Designing a minibinder against bacterial dihydrofolate reductase

The target is a bacterial dihydrofolate reductase, with the sequence: MNNKREKKIVAIWAEDDRHLIGVKGSLPWHLPKELNHFKEMTMGQALLMGRVTFDGMNRRVLPGRDTLILTHDPQFKAEGVSIVHSVPEALSWYRQQDKSLFIVGGASIYKAFESYYDKIIKTSVHGQFEGDTYFPLRDFSSFQEISQAFFEKDENNSHDFTVTVLEKKE

The starting binder has the sequence: MEIILNWDQIMELLLFVTDIDEAYKKFAEKQKKNPDKGLTSEEILKIAKEAYGEDSEDYKFYLDYFEKLQ

Here is the predicted structure of the unmutated complex.
Amino acid sequence: MNNKREKKIVAIWAEDDRHLIGVKGSLPWHLPKELNHFKEMTMGQALLMGRVTFDGMNRRVLPGRDTLILTHDPQFKAEGVSIVHSVPEALSWYRQQDKSLFIVGGASIYKAFESYYDKIIKTSVHGQFEGDTYFPLRDFSSFQEISQAFFEKDENNSHDFTVTVLEKKE
Amino acid sequence: MEIILNWDQIMELLLFVTDIDEAYKKFAEKQKKNPDKGLTSEEILKIAKEAYGEDSEDYKFYLDYFEKLQ
Repeated sequence: MNNKREKKIVAIWAEDDRHLIGVKGSLPWHLPKELNHFKEMTMGQALLMGRVTFDGMNRRVLPGRDTLILTHDPQFKAEGVSIVHSVPEALSWYRQQDKSLFIVGGASIYKAFESYYDKIIKTSVHGQFEGDTYFPLRDFSSFQEISQAFFEKDENNSHDFTVTVLEKKE
Repeated sequence: MEIILNWDQIMELLLFVTDIDEAYKKFAEKQKKNPDKGLTSEEILKIAKEAYGEDSEDYKFYLDYFEKLQ
């Protein structure tokens, strides 16, 4: 097994008991511990998102992370981001730099990269929320669980959640 | 012009700050007292100033956010 500290393509998301990840372009919950987890995992790295997700963030970039937008619109332009128009183009961008690439949504973007993930970082929020957008992938048989961490609810976090890290086997 | 954000919008802005916990705590206390009503831009800036200080990068994020919304 050849395992070096090197960049990875990572799917990172949070979902509820029914795989819900969003409602009308927003998160169904507000959990500062989970938000801190996302920040810690992604700080210093690169994020890839679709245009809809970027628009939902008012086209603002997250501090300390490079932002890559995947869109089919050849005329799309925005300050402070890199723009790609296909998965092959995104992979070319990824290969030409040293940071890990975190795929952060939306649902169609997670699916477009389904065969390229080296690592999975999944948050399971223990509860059932109402919403309209669900995580699109279910088969992780080619990945091995590396760790789980449980985060207990408290005064500022209304729900327990579990972070599971999986890595590609072969 | 007075901008009003609902609680979902207020909490989503925490994605863009480096110190999430102190501001979240202050906003959550306001939410508990008035769960059906968000906050005005003036109220949000006051809370952010209390949480981060006038000279902080996190407070400056809020100033820039509302300036660009007008």

All structures and changes in binding described here are computed predictions, not measurements.

Round 1 substitutes I to M at position 20 of the binder, which is predicted to be very harmful. In the parent, meaning the best design so far, I20 lies in helix 2 and packs against the target's P32, L35 and N36. With methionine, the binder cannot be placed reliably. A compact, branched side chain probably fits this helical surface better than a long, flexible one. The starting design remains the parent.

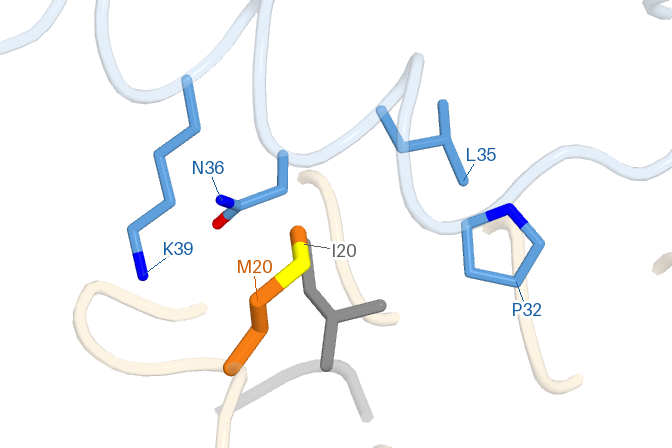
I to M at binder position 20, with the old side chain in gray, the new one in orange and target residues P32, L35, N36 and K39 in blue. Here and below, any dashes link polar atoms that lie close in one sampled model; some don't hold up in repeat predictions, and the text doesn't count them.

Round 2 combines I to Y at position 20 with Y to L at position 24, and the prediction is again very harmful. The parent's Y24, also in helix 2, rests on target P32 and N156 and hydrogen bonds to the N156 backbone. Leucine cannot make that bond, and tyrosine may be too bulky at 20. The variant has no dependable binding geometry to tell these explanations apart, and it is dropped.

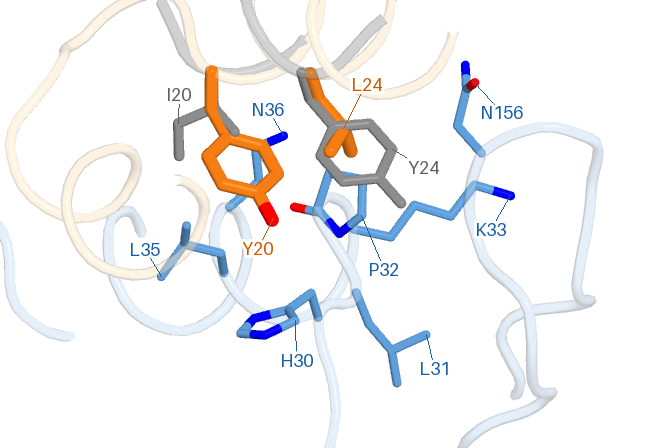
I to Y at 20 and Y to L at 24, laid onto the parent's pose, near target P32, L35, N36 and N156.

In round 3, D to S at position 21 and Y to D at position 24 are together predicted to be harmful. The binder's D21 hydrogen bonds to target N36, which the shorter serine may not reach, while aspartate at 24 offers no ring to lay against P32. The new contacts are uncertain, and the parent stays.

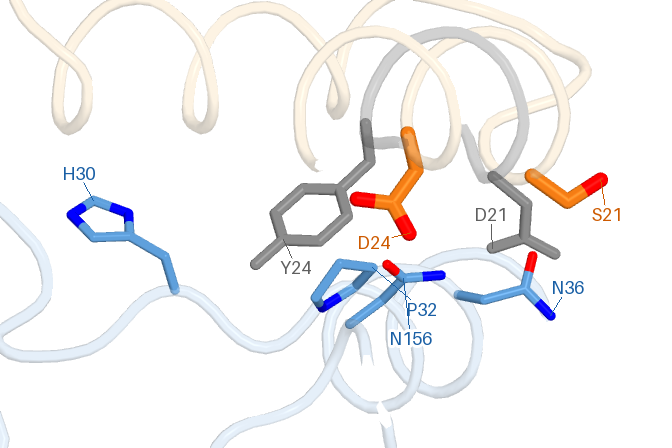
Y to D at 24 and D to S at 21, with target H30, P32, N36 and N156.

Round 4 pairs F to S at position 16 with K to Y at position 68, a combination predicted to be severely harmful. F16, in helix 1, packs against the target's M57, R60, V61 and L62. K68, in helix 4, holds a positive charge near target R60. No clear docking emerges, and the pair is rejected. Losing the ring from a largely hydrophobic patch is a plausible cause, though neither substitution is tested alone.

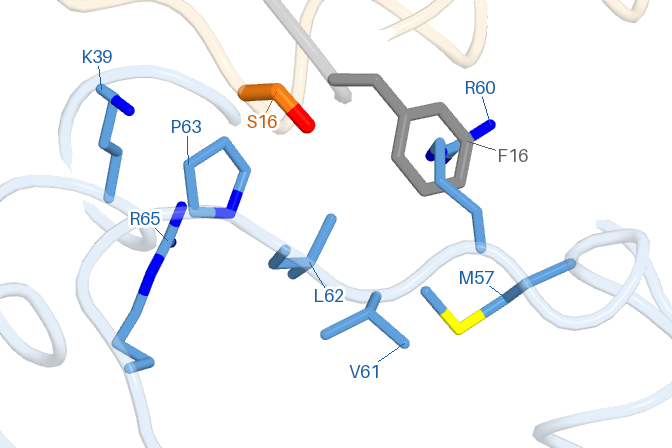
F to S at 16, with target residues including M57, R60, V61 and L62.

Round 5 makes T to D at position 18, and this is predicted to be helpful. The residue sits in the binder's loop after helix 1, where threonine makes a backbone hydrogen bond to target K39. Aspartate keeps that bond and adds a salt bridge to the same lysine. The gain likely comes from placing a complementary charge where the backbone is already in position. This design becomes the parent.

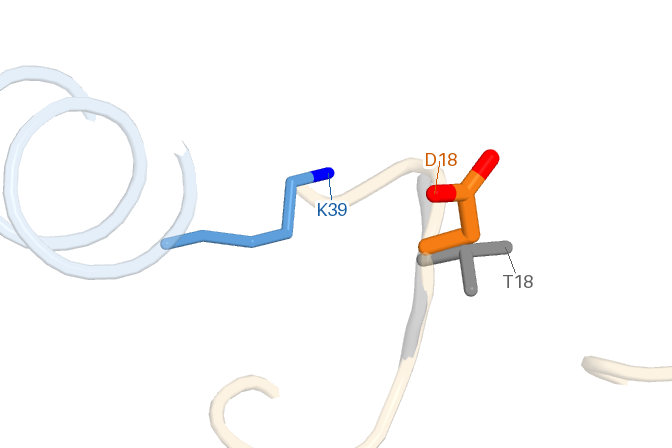
T to D at 18, beside target K39.

Round 6 tries D to T at position 8 with D to Y at position 64, and the predicted effect is very harmful. In the parent, D8 in helix 1 hydrogen bonds to target H30, and D64 in helix 4 forms a salt bridge with target R60. Threonine has less reach and tyrosine has no charge, so either could contribute. The modelled complex is too uncertain to say which, and both are discarded.

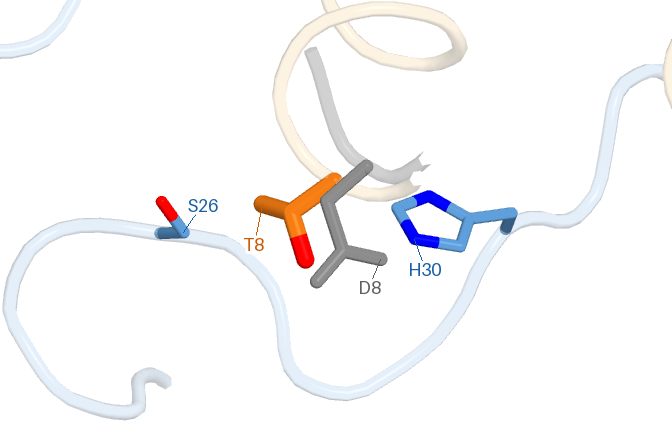
D to T at 8, with target S26 and H30.

For round 7, E to D at position 12 and F to H at position 61 are predicted to be harmful as a pair. D12 keeps the hydrogen bond that E12 makes from helix 1 to target S26. In helix 4, F61 only grazes target R60, whereas H61 makes a backbone hydrogen bond with it and packs on target P63. However, the binder's D64 loses its salt bridge to R60, which may cost more than the new contacts return. The parent is kept.

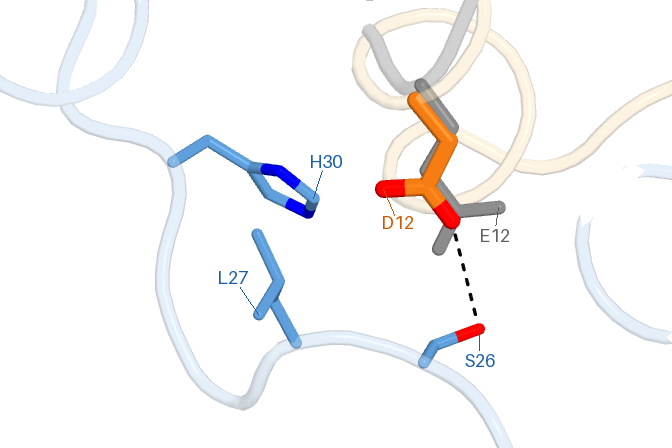
E to D at 12, with target S26, L27 and H30.

Round 8 brings D to S at position 8 and F to L at position 16, predicted together to be strongly harmful. Serine may fall short of the hydrogen bond to target H30. Leucine is still hydrophobic, but may not cover target M57 through L62 as the broad, flat phenylalanine does. With no trustworthy placement of the binder, these remain inferences, and neither substitution is retained.

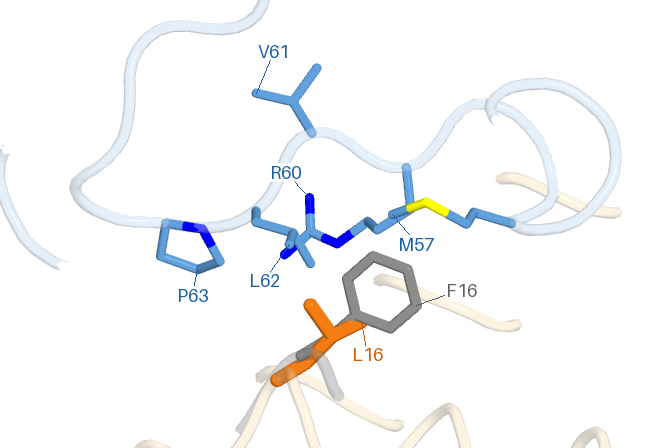
F to L at 16, with target M57, R60, V61, L62 and P63.

In round 9, L to M at position 14 accompanies D to G at position 18, and the result is predicted to be very harmful. L14, in helix 1, only brushes target L35, while D18 holds target K39. Glycine cannot form the salt bridge and may loosen the loop, although methionine could share the blame. How the variant docks is unresolved, and the parent stands.

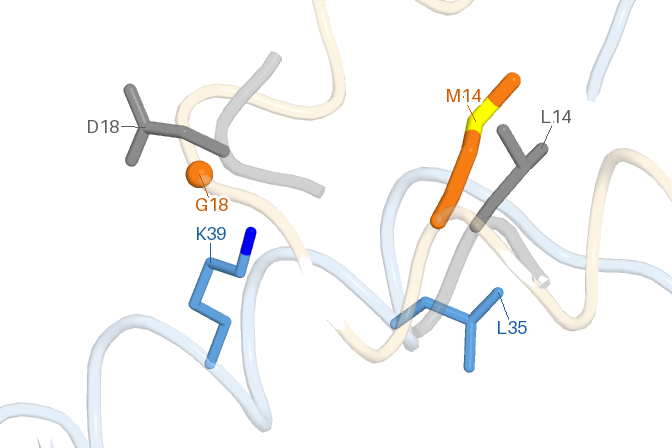
D to G at 18 and L to M at 14, with target L35 and K39.

Round 10 substitutes W to L at position 7, which is predicted to be highly harmful. W7, in helix 1, has no persistent contact with the target, yet the leucine variant finds no convincing placement. The contacts do not explain this result. The parent keeps its tryptophan.

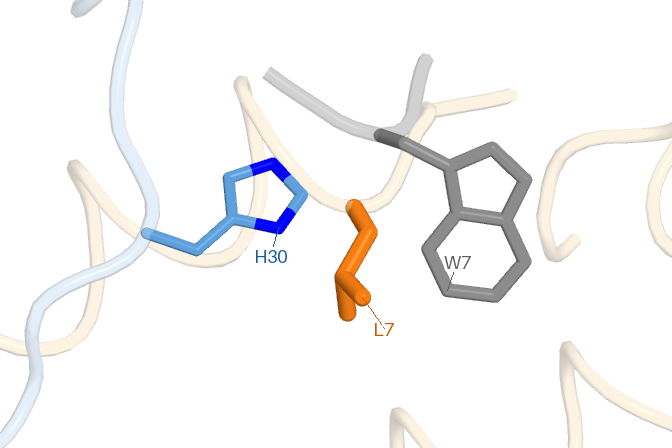
W to L at 7, near target H30.

Round 11 joins L to V at position 15 with D to Q at position 21, and the prediction is very harmful. From helix 1, L15 reaches the target's hydrophobic L35, F38 and L62. Valine is shorter and less suited to a helix, so it may leave a gap. Glutamine removes the charge at 21 and may disturb the hydrogen bond to target N36. The variant's interface is undetermined, and it is set aside.

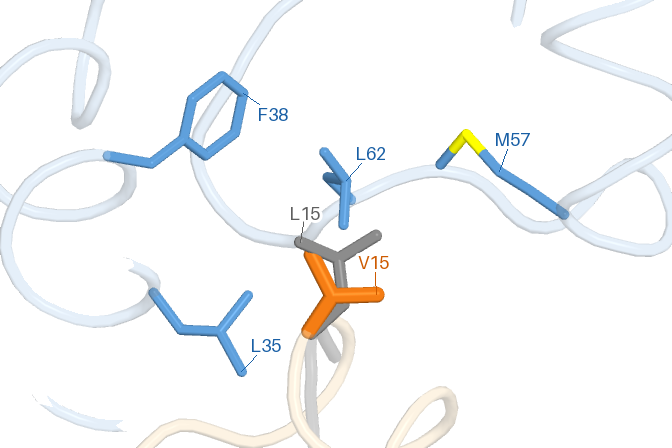
L to V at 15, with target L35, F38, M57 and L62.

Round 12 combines E to K at position 12 with I to M at position 20, also predicted to be very harmful. Lysine reverses the charge of the residue that hydrogen bonds to target S26, and methionine again replaces the isoleucine against target P32, L35 and N36. No reliable complex results, so the parent is unchanged. Since methionine was damaging alone in round 1, we learn little about the lysine.

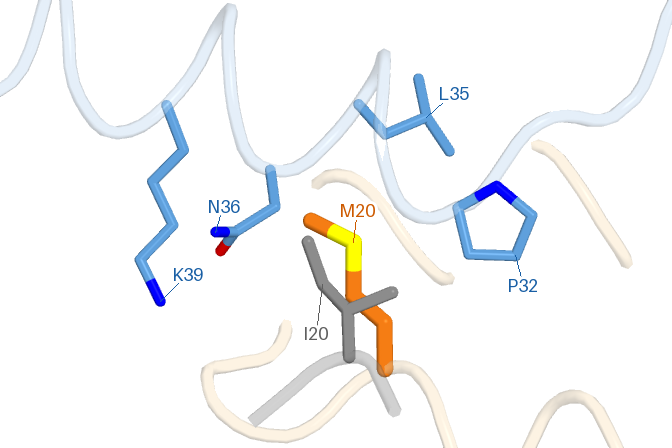
I to M at 20, with target P32, L35, N36 and K39.

In round 13, D to N at position 8 is predicted to be harmless, with no clear gain. Asparagine keeps the hydrogen bond to target H30 and also packs against it. The two side chains are similar in size and shape, which suggests that hydrogen bonding geometry matters more here than charge. The parent retains D8.

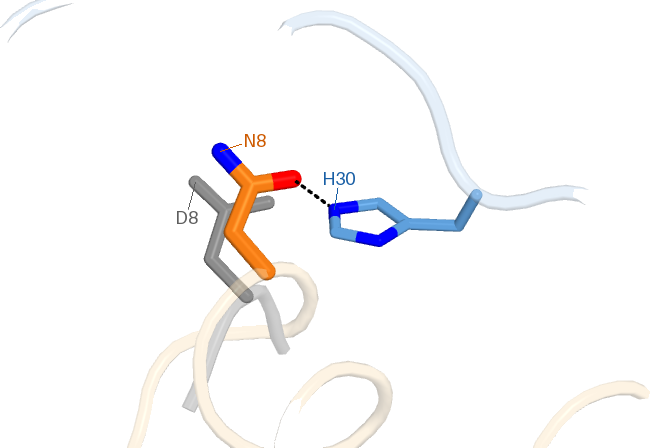
D to N at 8, beside target H30.

Round 14 makes M to Y at position 11 and D to E at position 21, and the pair is predicted to be helpful. M11, in helix 1, packs only on target H30. Y11 spreads across H30, L31, P32 and L35 and hydrogen bonds to the L31 backbone. E21 gives up the hydrogen bond to target N36 and lightly touches P32, K33 and N36.

Nearby, the binder's E12 gains a hydrogen bond to the target's L27 backbone. Binder Y24 gains packing on H30 but loses its bond to the N156 backbone, and binder L15 loses contact with L62. A ring that both packs and hydrogen bonds is an attractive explanation for the net gain, but the tyrosine is not isolated here. Both substitutions enter the new parent.

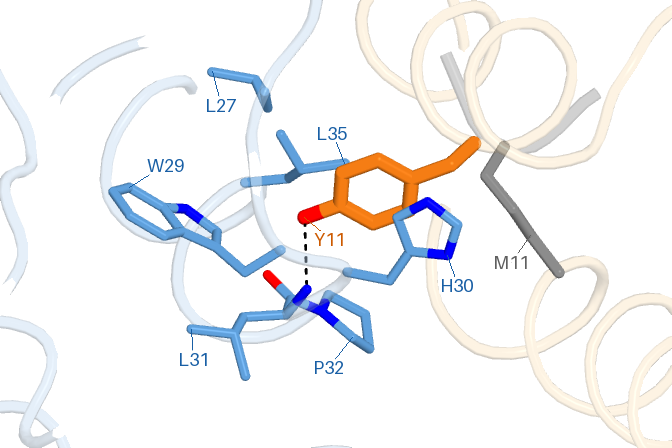
M to Y at 11, with target residues including H30, L31, P32 and L35.

Round 15 tries Y to A at position 11 with Y to Q at position 24, which is predicted to be severely harmful. Both tyrosines pack on target H30 and P32, so the pair strips much of the aromatic cover from that stretch. This probably explains why the binder has no well-defined position. The parent keeps both rings.

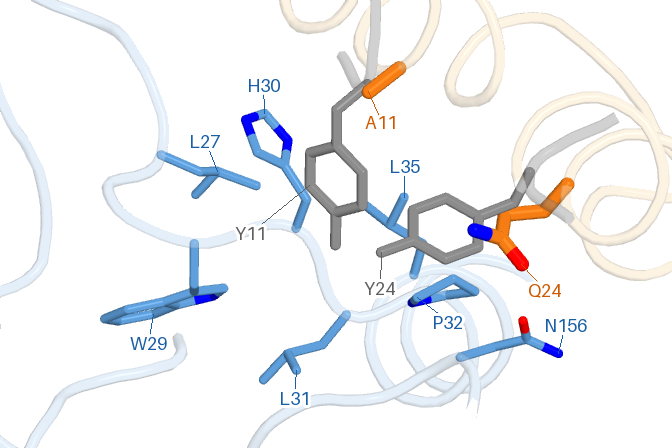
Y to A at 11 and Y to Q at 24, with target residues including H30, L31, P32, L35 and N156.

For round 16, D to Y at position 8 is predicted to be harmful. Tyrosine packs on target H30 but loses the aspartate's hydrogen bond, and a new bond from binder Y24 to H30 apparently does not compensate. Taken with round 13, this suggests that position 8 suits a small hydrogen bonding partner better than a large ring. D8 stays.

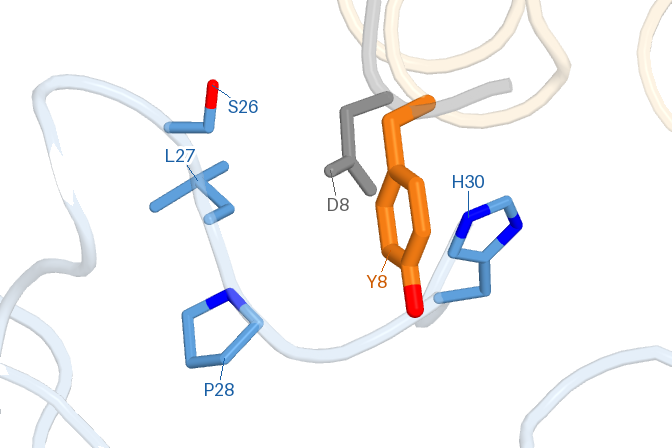
D to Y at 8, with target S26, L27, P28 and H30.

Round 17 pairs W to L at position 7 with K to E at position 68, and the combination is predicted to be helpful. L7 packs on target H30, which W7 only skims in this parent. E68 replaces a like charge near target R60 with a salt bridge. Elsewhere, binder Y24 hydrogen bonds to H30, binder K25 packs on N156, and binder K32 forms a salt bridge with E155. Hydrogen bonds from binder E12 to the L27 backbone and from binder Y65 to N58 are lost.

The charge reversal is a plausible source of the gain, given that leucine alone was predicted to be very harmful in round 10. That was in a different parent, however, so the credit cannot be assigned firmly. Both substitutions are carried forward.

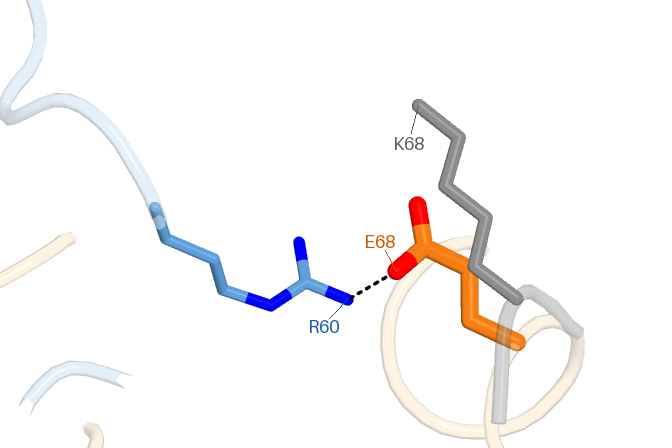
K to E at 68, beside target R60.

The round 17 design is the best overall, with the sequence: MEIILNLDQIYELLLFVDDIEEAYKKFAEKQKKNPDKGLTSEEILKIAKEAYGEDSEDYKFYLDYFEELQ

It differs from the start by L7, Y11, D18, E21 and E68. Its modelled interface is confident, and it is predicted to bind far better than the starting design.

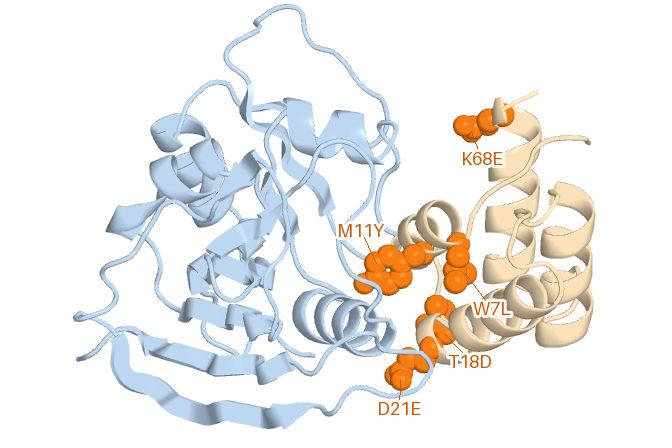
The whole final complex, with the target in pale blue, the binder in pale orange and the side chains that differ from the start as orange spheres.

For this target, the predictions favor a closely fitted hydrophobic center. That means tyrosines at binder positions 11 and 24 around target H30 and P32, isoleucine at 20 against P32, L35 and N36, leucine at 15 against F38 and L62, and phenylalanine at 16 against M57 and R60 to L62. Of these, only position 20 was tested alone.

Around that center, they favor acidic side chains facing the target's positive charges: D18 with K39, E21 with K33, and D64 and E68 with R60. Position 8 suits aspartate or asparagine bonding to H30. The models argue against shrinking the hydrophobic side chains, putting methionine at 20 or tyrosine at 8, and giving up the salt bridges to K39 and R60.